Editing an antibody against an Ada metal-binding domain

The target was an Ada DNA repair metal-binding domain-containing protein from Alphaproteobacteria, possibly just one domain of it: MLPEADELYASLALRDGRFDGLAFVCVATTGIFCKMTCPARTPLRRNAAFRTTAAECRAAGFRACKRCRPV

The starting antibody Fv, numbered sequentially along its heavy (H:) and light (L:) chains, was: VH: EVQLVESGGGLVQPGGSLRLSCVASGLTSDSGRMSWVRQAPGKGLEWVSAIVGDGAFIYYSDSVKGRFTISRDSSMNTLYLQMDSLRVEDTAVYFCARNAYDDDDYFSDSEYLIAYWGQGTLVTVSS VL: QSVVTQPPSVSAAPGQKVTISCSGGSFNSDNYYVSWYQQLPGTAPKLLIYDNNKRPSGIPDRFSGSKSGTSATLDITGLQTGDEADYYCGTDDENIPGIVFGGGTKLTVL

Modelled complex:
């Protein structure tokens, strides 16, 4: 079970890897989803949502990030 | 190549309604952020509205909230802007815009990147 | 909410350099990137610079961008008469869920 979104965002911002493979960030402004360790810049908090699988991200209308290639 | 073609502009009286369309072609992904940006005659650019994916997120500028509705068709190749309760201040060229490239050169997760622009369609609100 | 400010106009002769400034309060944050757009007379805008200083394919290197402190700049060197256009910067804002444009700068090549 994932922690609350604020903790996930803190882990993303630090790129500390705690949730890599366990969560994906879905970025509302671009329509992409990424690994929690993606080297791309950190989105603004209000634009980030988190899901546990790539399939959930795709079902919500997001495409895979071409930089980190989460799938 | 990506092409965005707007249509539906015209002359309308204050309080009236108009629906703009934007047909997108050449995209390798149709799940990205699409926007409307307007430019009043002799004025600068103003962001109006955006829609992400198949409608997962929808955003409006404060100047149009409650009056304009952004949407996409089920194929996601046509973007719409339904404009109701039009005011003289809404007179502008309306551009269809796509926020992200579909290639490897861009990994922006920012609202401030518009990679593709259409030619615009003129809306004139005049009594 | 921060206003994004540009000078209304700049001018220079062919072959010269111009600098167009863009300032706003959000520019202090590493998460607030600046983009630049060129709008030639009678046409739609075109992306010129993204992520402060990056050029899309097809944009010549005489166009360059930078961001420092509360401001960003667009530098255009080797000016050509075809560069005569309106130039807009754009950025994110904490309270607006879309791009915020500067007021635009008209470049005249004399």
């Amino acid at each position: 079970m994932l922690p609350e979104a604020d903790e996930l965002y803190a882990s993303l911002a630090l790129r500390d890897g705690r949730f890599d493979g366990l969560a994906f960030v879905c970025v509302a402004t671009t329509g992409i989803f990424c690994k929690m360790t993606c080297p791309a810049r950190t989105p603004l908090r209000r634009n980030a949502a988190f899901r546990t699988t790539a399939a959930e991200c795709r079902a919500a209308g997001f495409r895979a990030c071409k930089r980190c290639r989460p799938v | 190549e990506v092409q965005l073609v707007e249509s539906g502009g015209g002359l309308v009286q204050p309080g009236g309604s108009l629906r703009l369309s934007c047909v997108a072609s050449g995209l390798t992904s149709d799940s990205g952020r699409m926007s409307w940006v307007r430019q009043a005659p002799g004025k600068g650019l103003e962001w109006v509205s955006a829609i992400v994916g198949d409608g997962a997120f929808i955003y409006y500028s404060d100047s149009v909230k409650g009056r304009f509705t952004i949407s996409r068709d089920s194929s996601m190749n046509t973007l719409y802007l339904q404009m109701d309760s039009l005011r003289v201040e809404d007179t502008a060229v309306y551009f269809c815009a796509r926020n992200a490239y579909d290639d490897d050169d861009y990994f922006s997760d920012s609202e401030y990147l518009i990679a593709y622009w259409g030619q615009g369609t003129l809306v004139t609100v005049s009594s | 909410q921060s206003v994004v400010t540009q000078p209304p106009s700049v001018s220079a002769a062919p072959g010269q350099k111009v600098t167009i400034s863009c300032s706003g309060g959000s520019f202090n944050s590493d998460n607030y990137y600046v983009s630049w757009y060129q709008q030639l007379p009678g046409t739609a805008p075109k992306l010129l610079i993204y992520d402060n200083n990056k050029r899309p394919s097809g944009i010549p290197d005489r166009f360059s961008g930078s961001k420092s402190g509360t401001s960003a700049t667009l530098d255009i060197t080797g000016l050509q008469t075809g560069d005569e256009a309106d130039y807009y910067c754009g950025t994110d804002d904490e309270n607006i869920p879309g791009i915020v444009f500067g007021g635009g700068t008209k470049l005249t090549v004399l």

Nothing was tested in a lab; every structure and every effect on binding was computed.

The first variant, H:Phe57Met + H:Asp102Glu + H:Ser110Asn + L:Asn31Asp, gave a predicted loss of affinity. H:Phe57 had rested against Ala28 and Phe62 of the target (whose residues carry no prefix). H:Asp102 had grazed Arg63 and Lys66, H:Ser110 had grazed Arg41, and L:Asn31 had no lasting contact. Losing the aromatic ring may have hurt, but the variant could not be placed reliably and no edit was isolated.

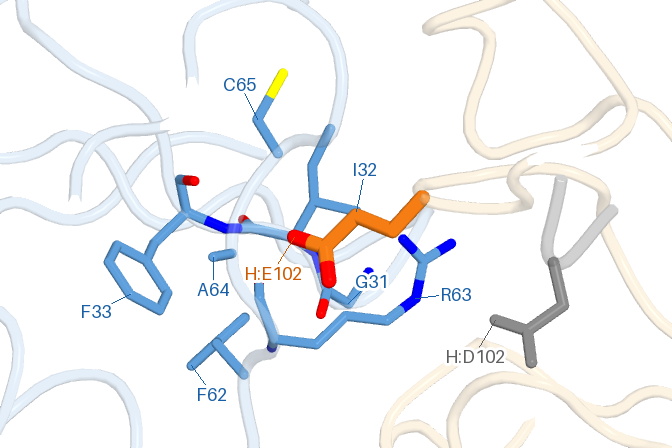
H:Asp102Glu near target Phe62 and Arg63, overlaid on the parent's pose, with the old side chain gray, the new one orange and target residues blue. Only one of the repeated predictions is pictured each time, with dashes for its possible hydrogen bonds; the description keeps to bonds found in a majority of the models.

In the computational screen, H:Gly32Tyr was predicted to leave binding about unchanged. The glycine in CDR-H1 had only brushed Thr30. The variant's pose was uncertain, so what the ring did was unclear, and the parent sequence stayed.

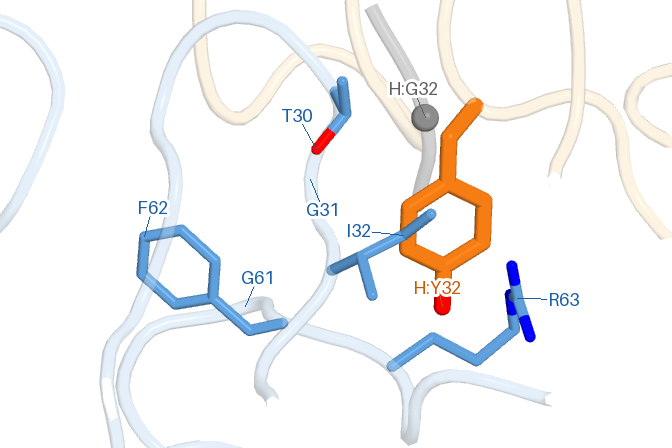
H:Gly32Tyr near target Thr30, Gly31 and Phe62.

With H:Phe107Thr + H:Ser110Arg + L:Tyr33Ser, the binder was expected to bind more readily. In CDR-H3, H:Arg110 lay against Val27, Arg41 and Pro43 and hydrogen-bonded to the Arg41 backbone, despite the like charge of Arg15 nearby. The smaller H:Thr107 and L:Ser33 gave up packing on Arg67 and Arg41, respectively. Elsewhere, H:Phe57 gained Asn47, Ala48 and Ala49, while H:Glu111 lost Thr29 and Asn47. The longer reach at H:110 plausibly helped, and all three edits entered the parent sequence.

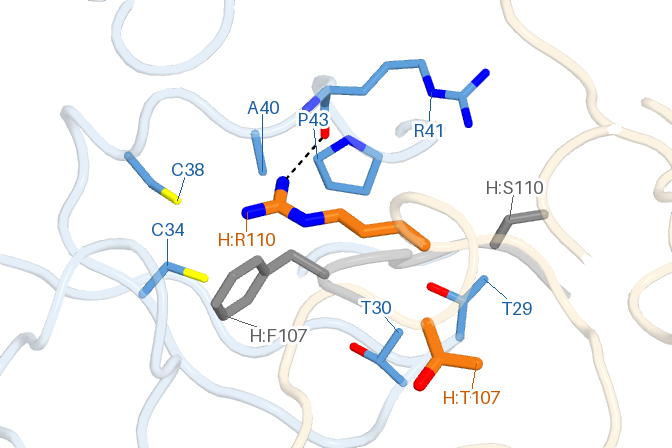
H:Ser110Arg + H:Phe107Thr near target Thr30, Arg41 and Pro43.

H:Asp30Glu left predicted binding roughly flat against the parent sequence. The aspartate's salt bridge with Arg58 disappeared and the longer glutamate found no partner, suggesting that this pairing mattered little. The edit was not kept.

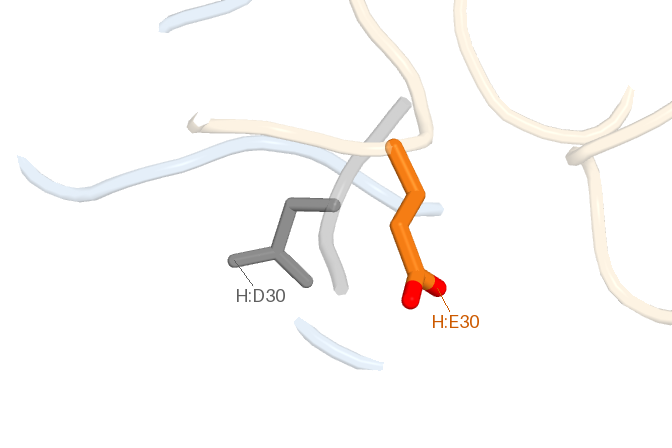
H:Asp30Glu, with the parent overlaid on the variant's pose and no target residue close enough to draw.

The next change was H:Asp30Ser + H:Arg33Met + H:Arg110Ser + L:Ser33Tyr, and the modelled hold was looser. It removed the acid facing Arg58 and two arginines that had hydrogen-bonded to target backbone, H:Arg33 at Ala28 and H:Arg110 at Arg41. It also restored the light-chain ring. Those lost bonds may have mattered, but no trustworthy pose emerged.

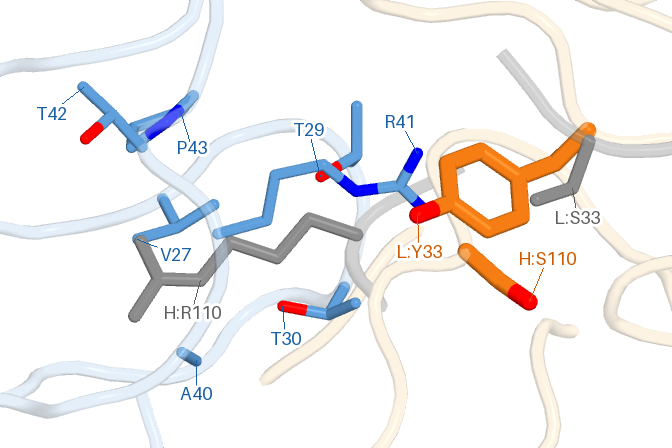
H:Arg110Ser + L:Ser33Tyr near target Val27, Arg41 and Pro43, overlaid on the parent's pose.

Variant H:Asp105Trp + H:Thr107Glu + L:Asn31Tyr + L:Ile96Trp came out near parity in predicted affinity. L:Tyr31 added packing against Arg41 and Leu44 and hydrogen bonds to the backbone of Thr42 and Leu44. However, L:Trp96 lost the isoleucine's backbone bond to Arg46, H:Trp105 made no lasting contact, and H:Glu107 only skimmed Arg67. Gains and losses may have cancelled, and the parent sequence stood.

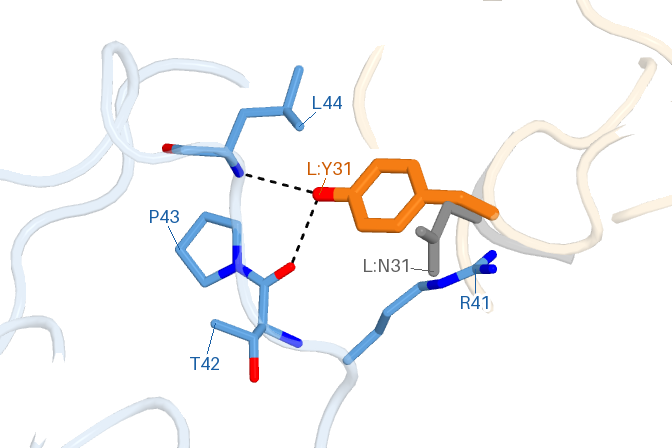
L:Asn31Tyr beside target Arg41, Thr42 and Leu44.

H:Asp54Leu was predicted to strengthen binding and joined the parent sequence. This CDR-H2 residue kept its backbone-to-backbone hydrogen bond with Ala60 but added no contact, and some packing was even lost. The contacts did not explain the gain, though an uncharged side chain may be cheaper to shield from water beside an alanine.

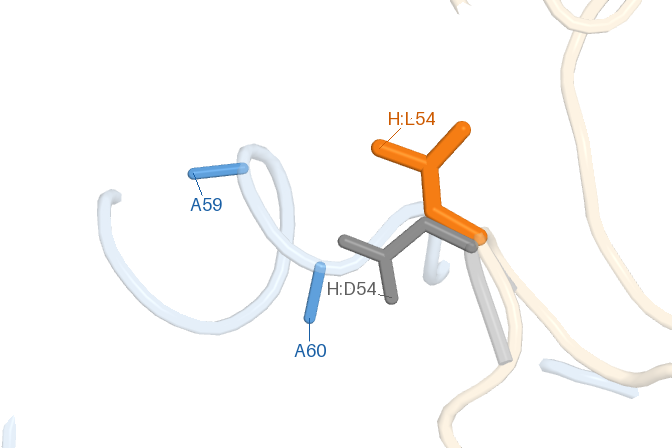
H:Asp54Leu beside target Ala59 and Ala60.

Carrying L:Ser33Tyr alone, the binder was expected to bind less readily. The tyrosine hydrogen-bonded to Arg41, as the serine had, and also leaned against it. Meanwhile H:Arg110 lost its packing on Arg41, and H:Asp102 its backbone bond to Lys66. The ring may have competed with CDR-H3 for room, so serine stayed.

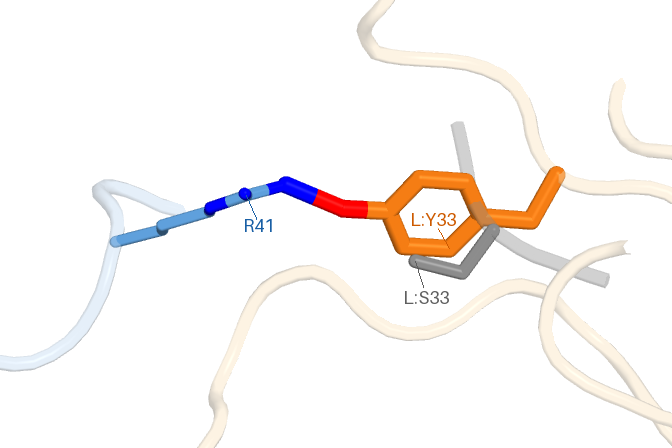
L:Ser33Tyr beside target Arg41.

H:Gly53Ser + H:Ala56Tyr + L:Asp51Asn brought predicted binding down relative to the parent sequence. H:Ser53 pressed against Gly61 and Phe62, while H:Tyr56 kept the alanine's Phe62 contact, reached Ala49 and hydrogen-bonded to Arg51. Neither residue at L:51 engaged the target here, and framework H:Met76 lost Gly61. The added contacts left the loss unexplained; crowding in CDR-H2 or the missing negative charge could have contributed.

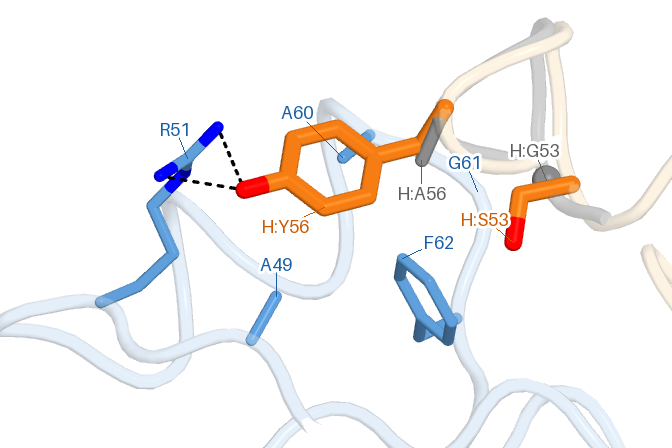
H:Ala56Tyr + H:Gly53Ser near target Arg51, Gly61 and Phe62.

After H:Asn99Glu + H:Asp102Leu + H:Ser108Asp, the computed hold was far looser. H:Asp102 had formed a salt bridge with Arg63, which leucine could not replace. The other edits put charges where neutral residues had brushed Thr29 and Thr30. Either change could have been costly, but no dependable pose was found.

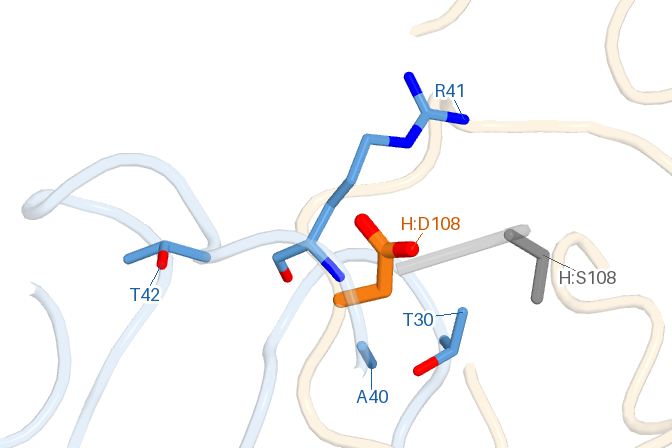
H:Ser108Asp near target Thr30, Ala40 and Arg41, overlaid on the parent's pose.

Variant L:Glu94Asp gave about the same predicted affinity and was not adopted. Both CDR-L3 residues hydrogen-bonded to Arg46 through their own backbone, which probably made side-chain length unimportant.

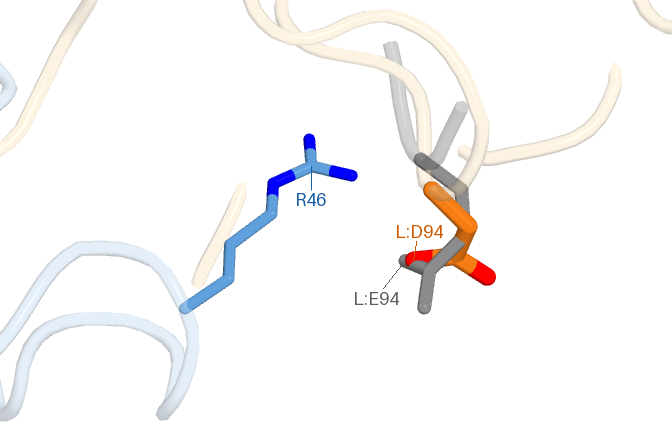
L:Glu94Asp beside target Arg46.

The screen predicted that H:Tyr59Phe + H:Tyr101Trp + H:Thr107Phe + H:Arg110His would strengthen binding, and all four edits were carried forward. H:Phe59 still covered Ala28, H:Trp101 had no stable contact, and the restored H:Phe107 only grazed Thr30. H:His110 stayed against Arg41 but no longer reached Pro43. These contacts offered no clear explanation, although dropping a positive charge beside Arg41 may have eased repulsion.

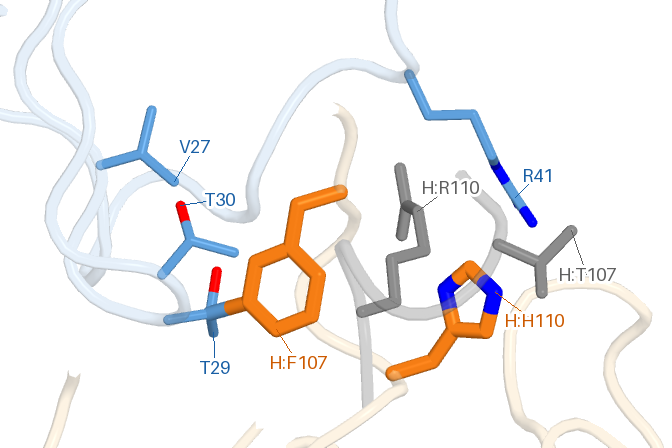
H:Arg110His + H:Thr107Phe near target Val27, Thr30 and Arg41, with the parent overlaid on the variant's pose.

With H:Tyr112Met, the binder was expected to engage the target more readily. The tyrosine had packed against Thr29 and hydrogen-bonded to Arg46 and Asn47, whereas methionine merely brushed Thr29. Yet H:Ala100 now met Thr30, the H:Trp101 backbone bonded to Arg63, and H:Asp109 bonded to the Arg41 backbone. A slimmer, flexible side chain may have let CDR-H3 settle better. This became the parent sequence.

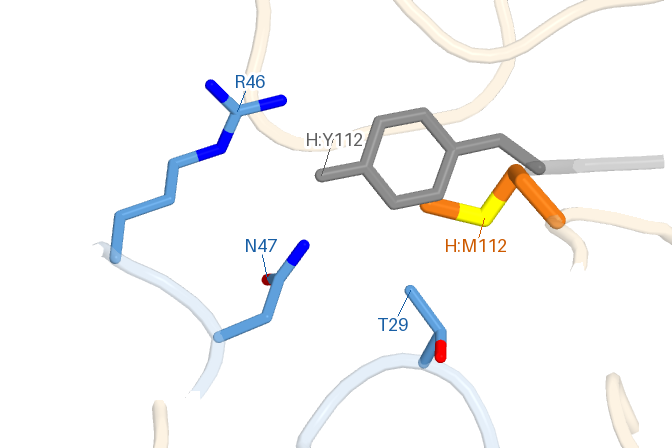
H:Tyr112Met near target Thr29, Arg46 and Asn47.

L:Asp92Ser sent predicted binding far below that of the parent sequence. The aspartate's salt bridge with Arg46 vanished, serine made no replacement contact, and the pose shifted. H:Phe107 found Val27, Cys34 and Ala40, but H:Arg33 and H:Asp109 lost their bonds to target backbone. The charge pair apparently helped position the whole antibody.

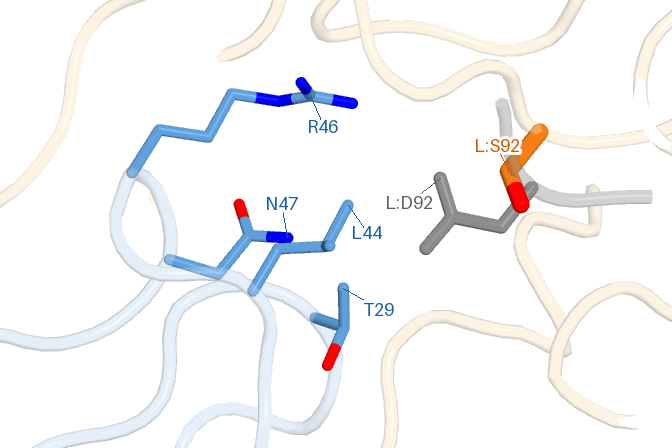
L:Asp92Ser near target Leu44, Arg46 and Asn47.

Under H:Asp105Glu + H:Ser108Ile + L:Tyr32Leu + L:Asp92Trp, the modelled grip loosened. Neither new heavy-chain residue held a contact, though H:Asp105 had rested on Lys66. L:Leu32 lost the tyrosine's packing on Leu44, which L:Trp92 took up while forfeiting the Arg46 salt bridge. This again pointed to a need for the acid, though the other edits could have shared the cost.

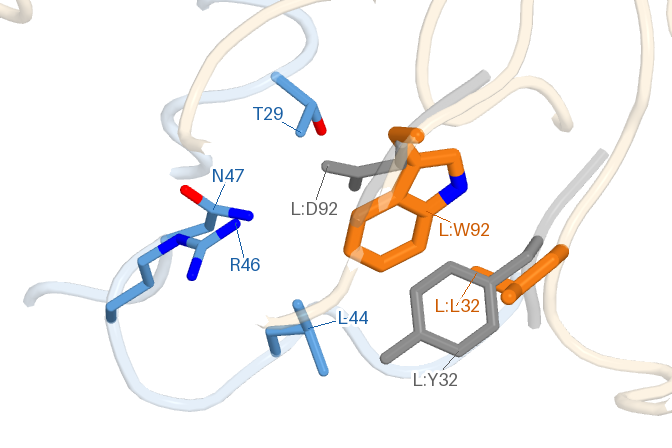
L:Asp92Trp + L:Tyr32Leu near target Leu44 and Arg46.

Variant H:Val52Ala + H:His110Ser + L:Ser33Tyr gave a large predicted loss of affinity. H:Val52 had packed against Ala28 and Phe62, while alanine met Thr30 instead. H:Ser110 lost the histidine's contacts with Val27, Thr29 and Ala40, and L:Tyr33 again leaned on Arg41. Shrinking two well-seated side chains probably compounded an edit that had already fared poorly alone.

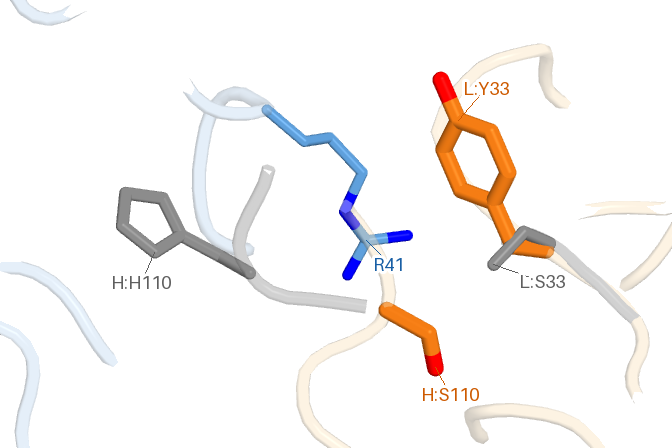
H:His110Ser + L:Ser33Tyr near target Arg41, with the parent overlaid on the variant's pose.

L:Pro97Leu was predicted to weaken binding greatly. The proline had nestled against Arg46, while leucine only grazed Asn47. H:Arg33 lost its bond to Ala28, and H:Phe57 lost Asn47 and Ala48. Proline's rigid ring may have held CDR-L3 in shape around Arg46.

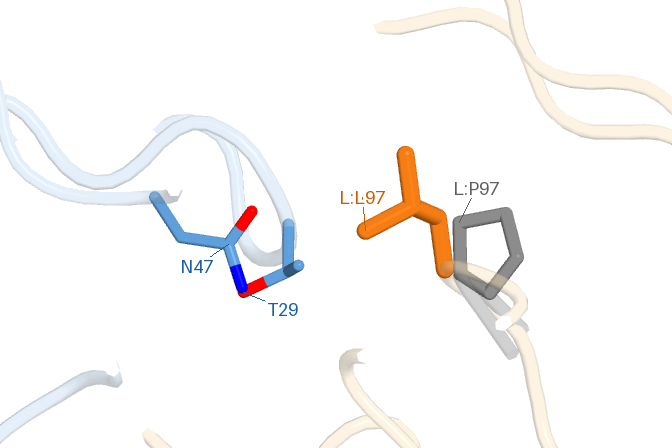
L:Pro97Leu near target Thr29 and Asn47, with the parent overlaid on the variant's pose.

The best design overall was the parent sequence established by H:Tyr112Met. It differed from the start by H:Asp54Leu + H:Tyr59Phe + H:Tyr101Trp + H:Ser110His + H:Tyr112Met + L:Tyr33Ser, with far better predicted binding and a confidently modelled interface: VH: EVQLVESGGGLVQPGGSLRLSCVASGLTSDSGRMSWVRQAPGKGLEWVSAIVGLGAFIFYSDSVKGRFTISRDSSMNTLYLQMDSLRVEDTAVYFCARNAWDDDDYFSDHEMLIAYWGQGTLVTVSS VL: QSVVTQPPSVSAAPGQKVTISCSGGSFNSDNYSVSWYQQLPGTAPKLLIYDNNKRPSGIPDRFSGSKSGTSATLDITGLQTGDEADYYCGTDDENIPGIVFGGGTKLTVL

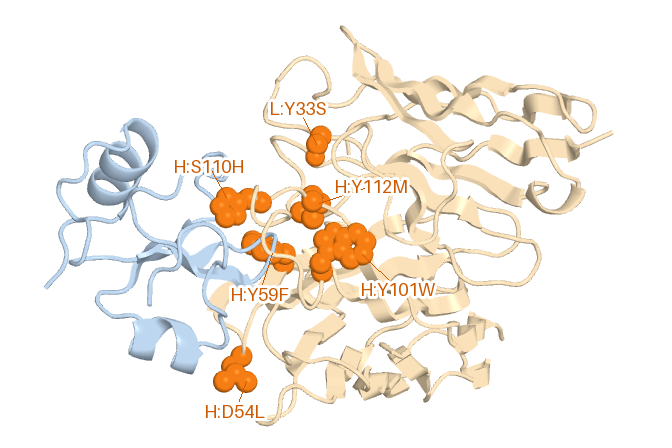
The whole final complex, with the target pale blue, the binder pale orange and side chains that differ from the start as orange spheres.

For this target, the predictions favored acids placed against its arginines. The clearest case was L:Asp92 at Arg46, supported by L:Pro97 and backbone bonds from L:Asp93, L:Glu94 and L:Ile96. In the final model, H:Asp109 also paired with Arg41 and Arg67, and L:Asp51 with Arg41.

Around Ala28 and Phe62, the models favored nonpolar side chains, namely H:Val52, H:Phe57 and H:Phe59, with leucine at H:54 beside Ala60 and H:Arg33 bonding to the Ala28 backbone. H:110 seemed to need a side chain large enough to reach Val27, such as histidine, although it was never edited alone. Serine at L:33 and methionine at H:112 each did better than tyrosine.

The predictions argued against removing the acid at L:92 or the proline at L:97, putting tyrosine at L:33, and, less certainly, shrinking H:52 or H:110. They also warned against judging an edit by its own contacts, since a residue that touched more of the target could cost its neighbors their fit.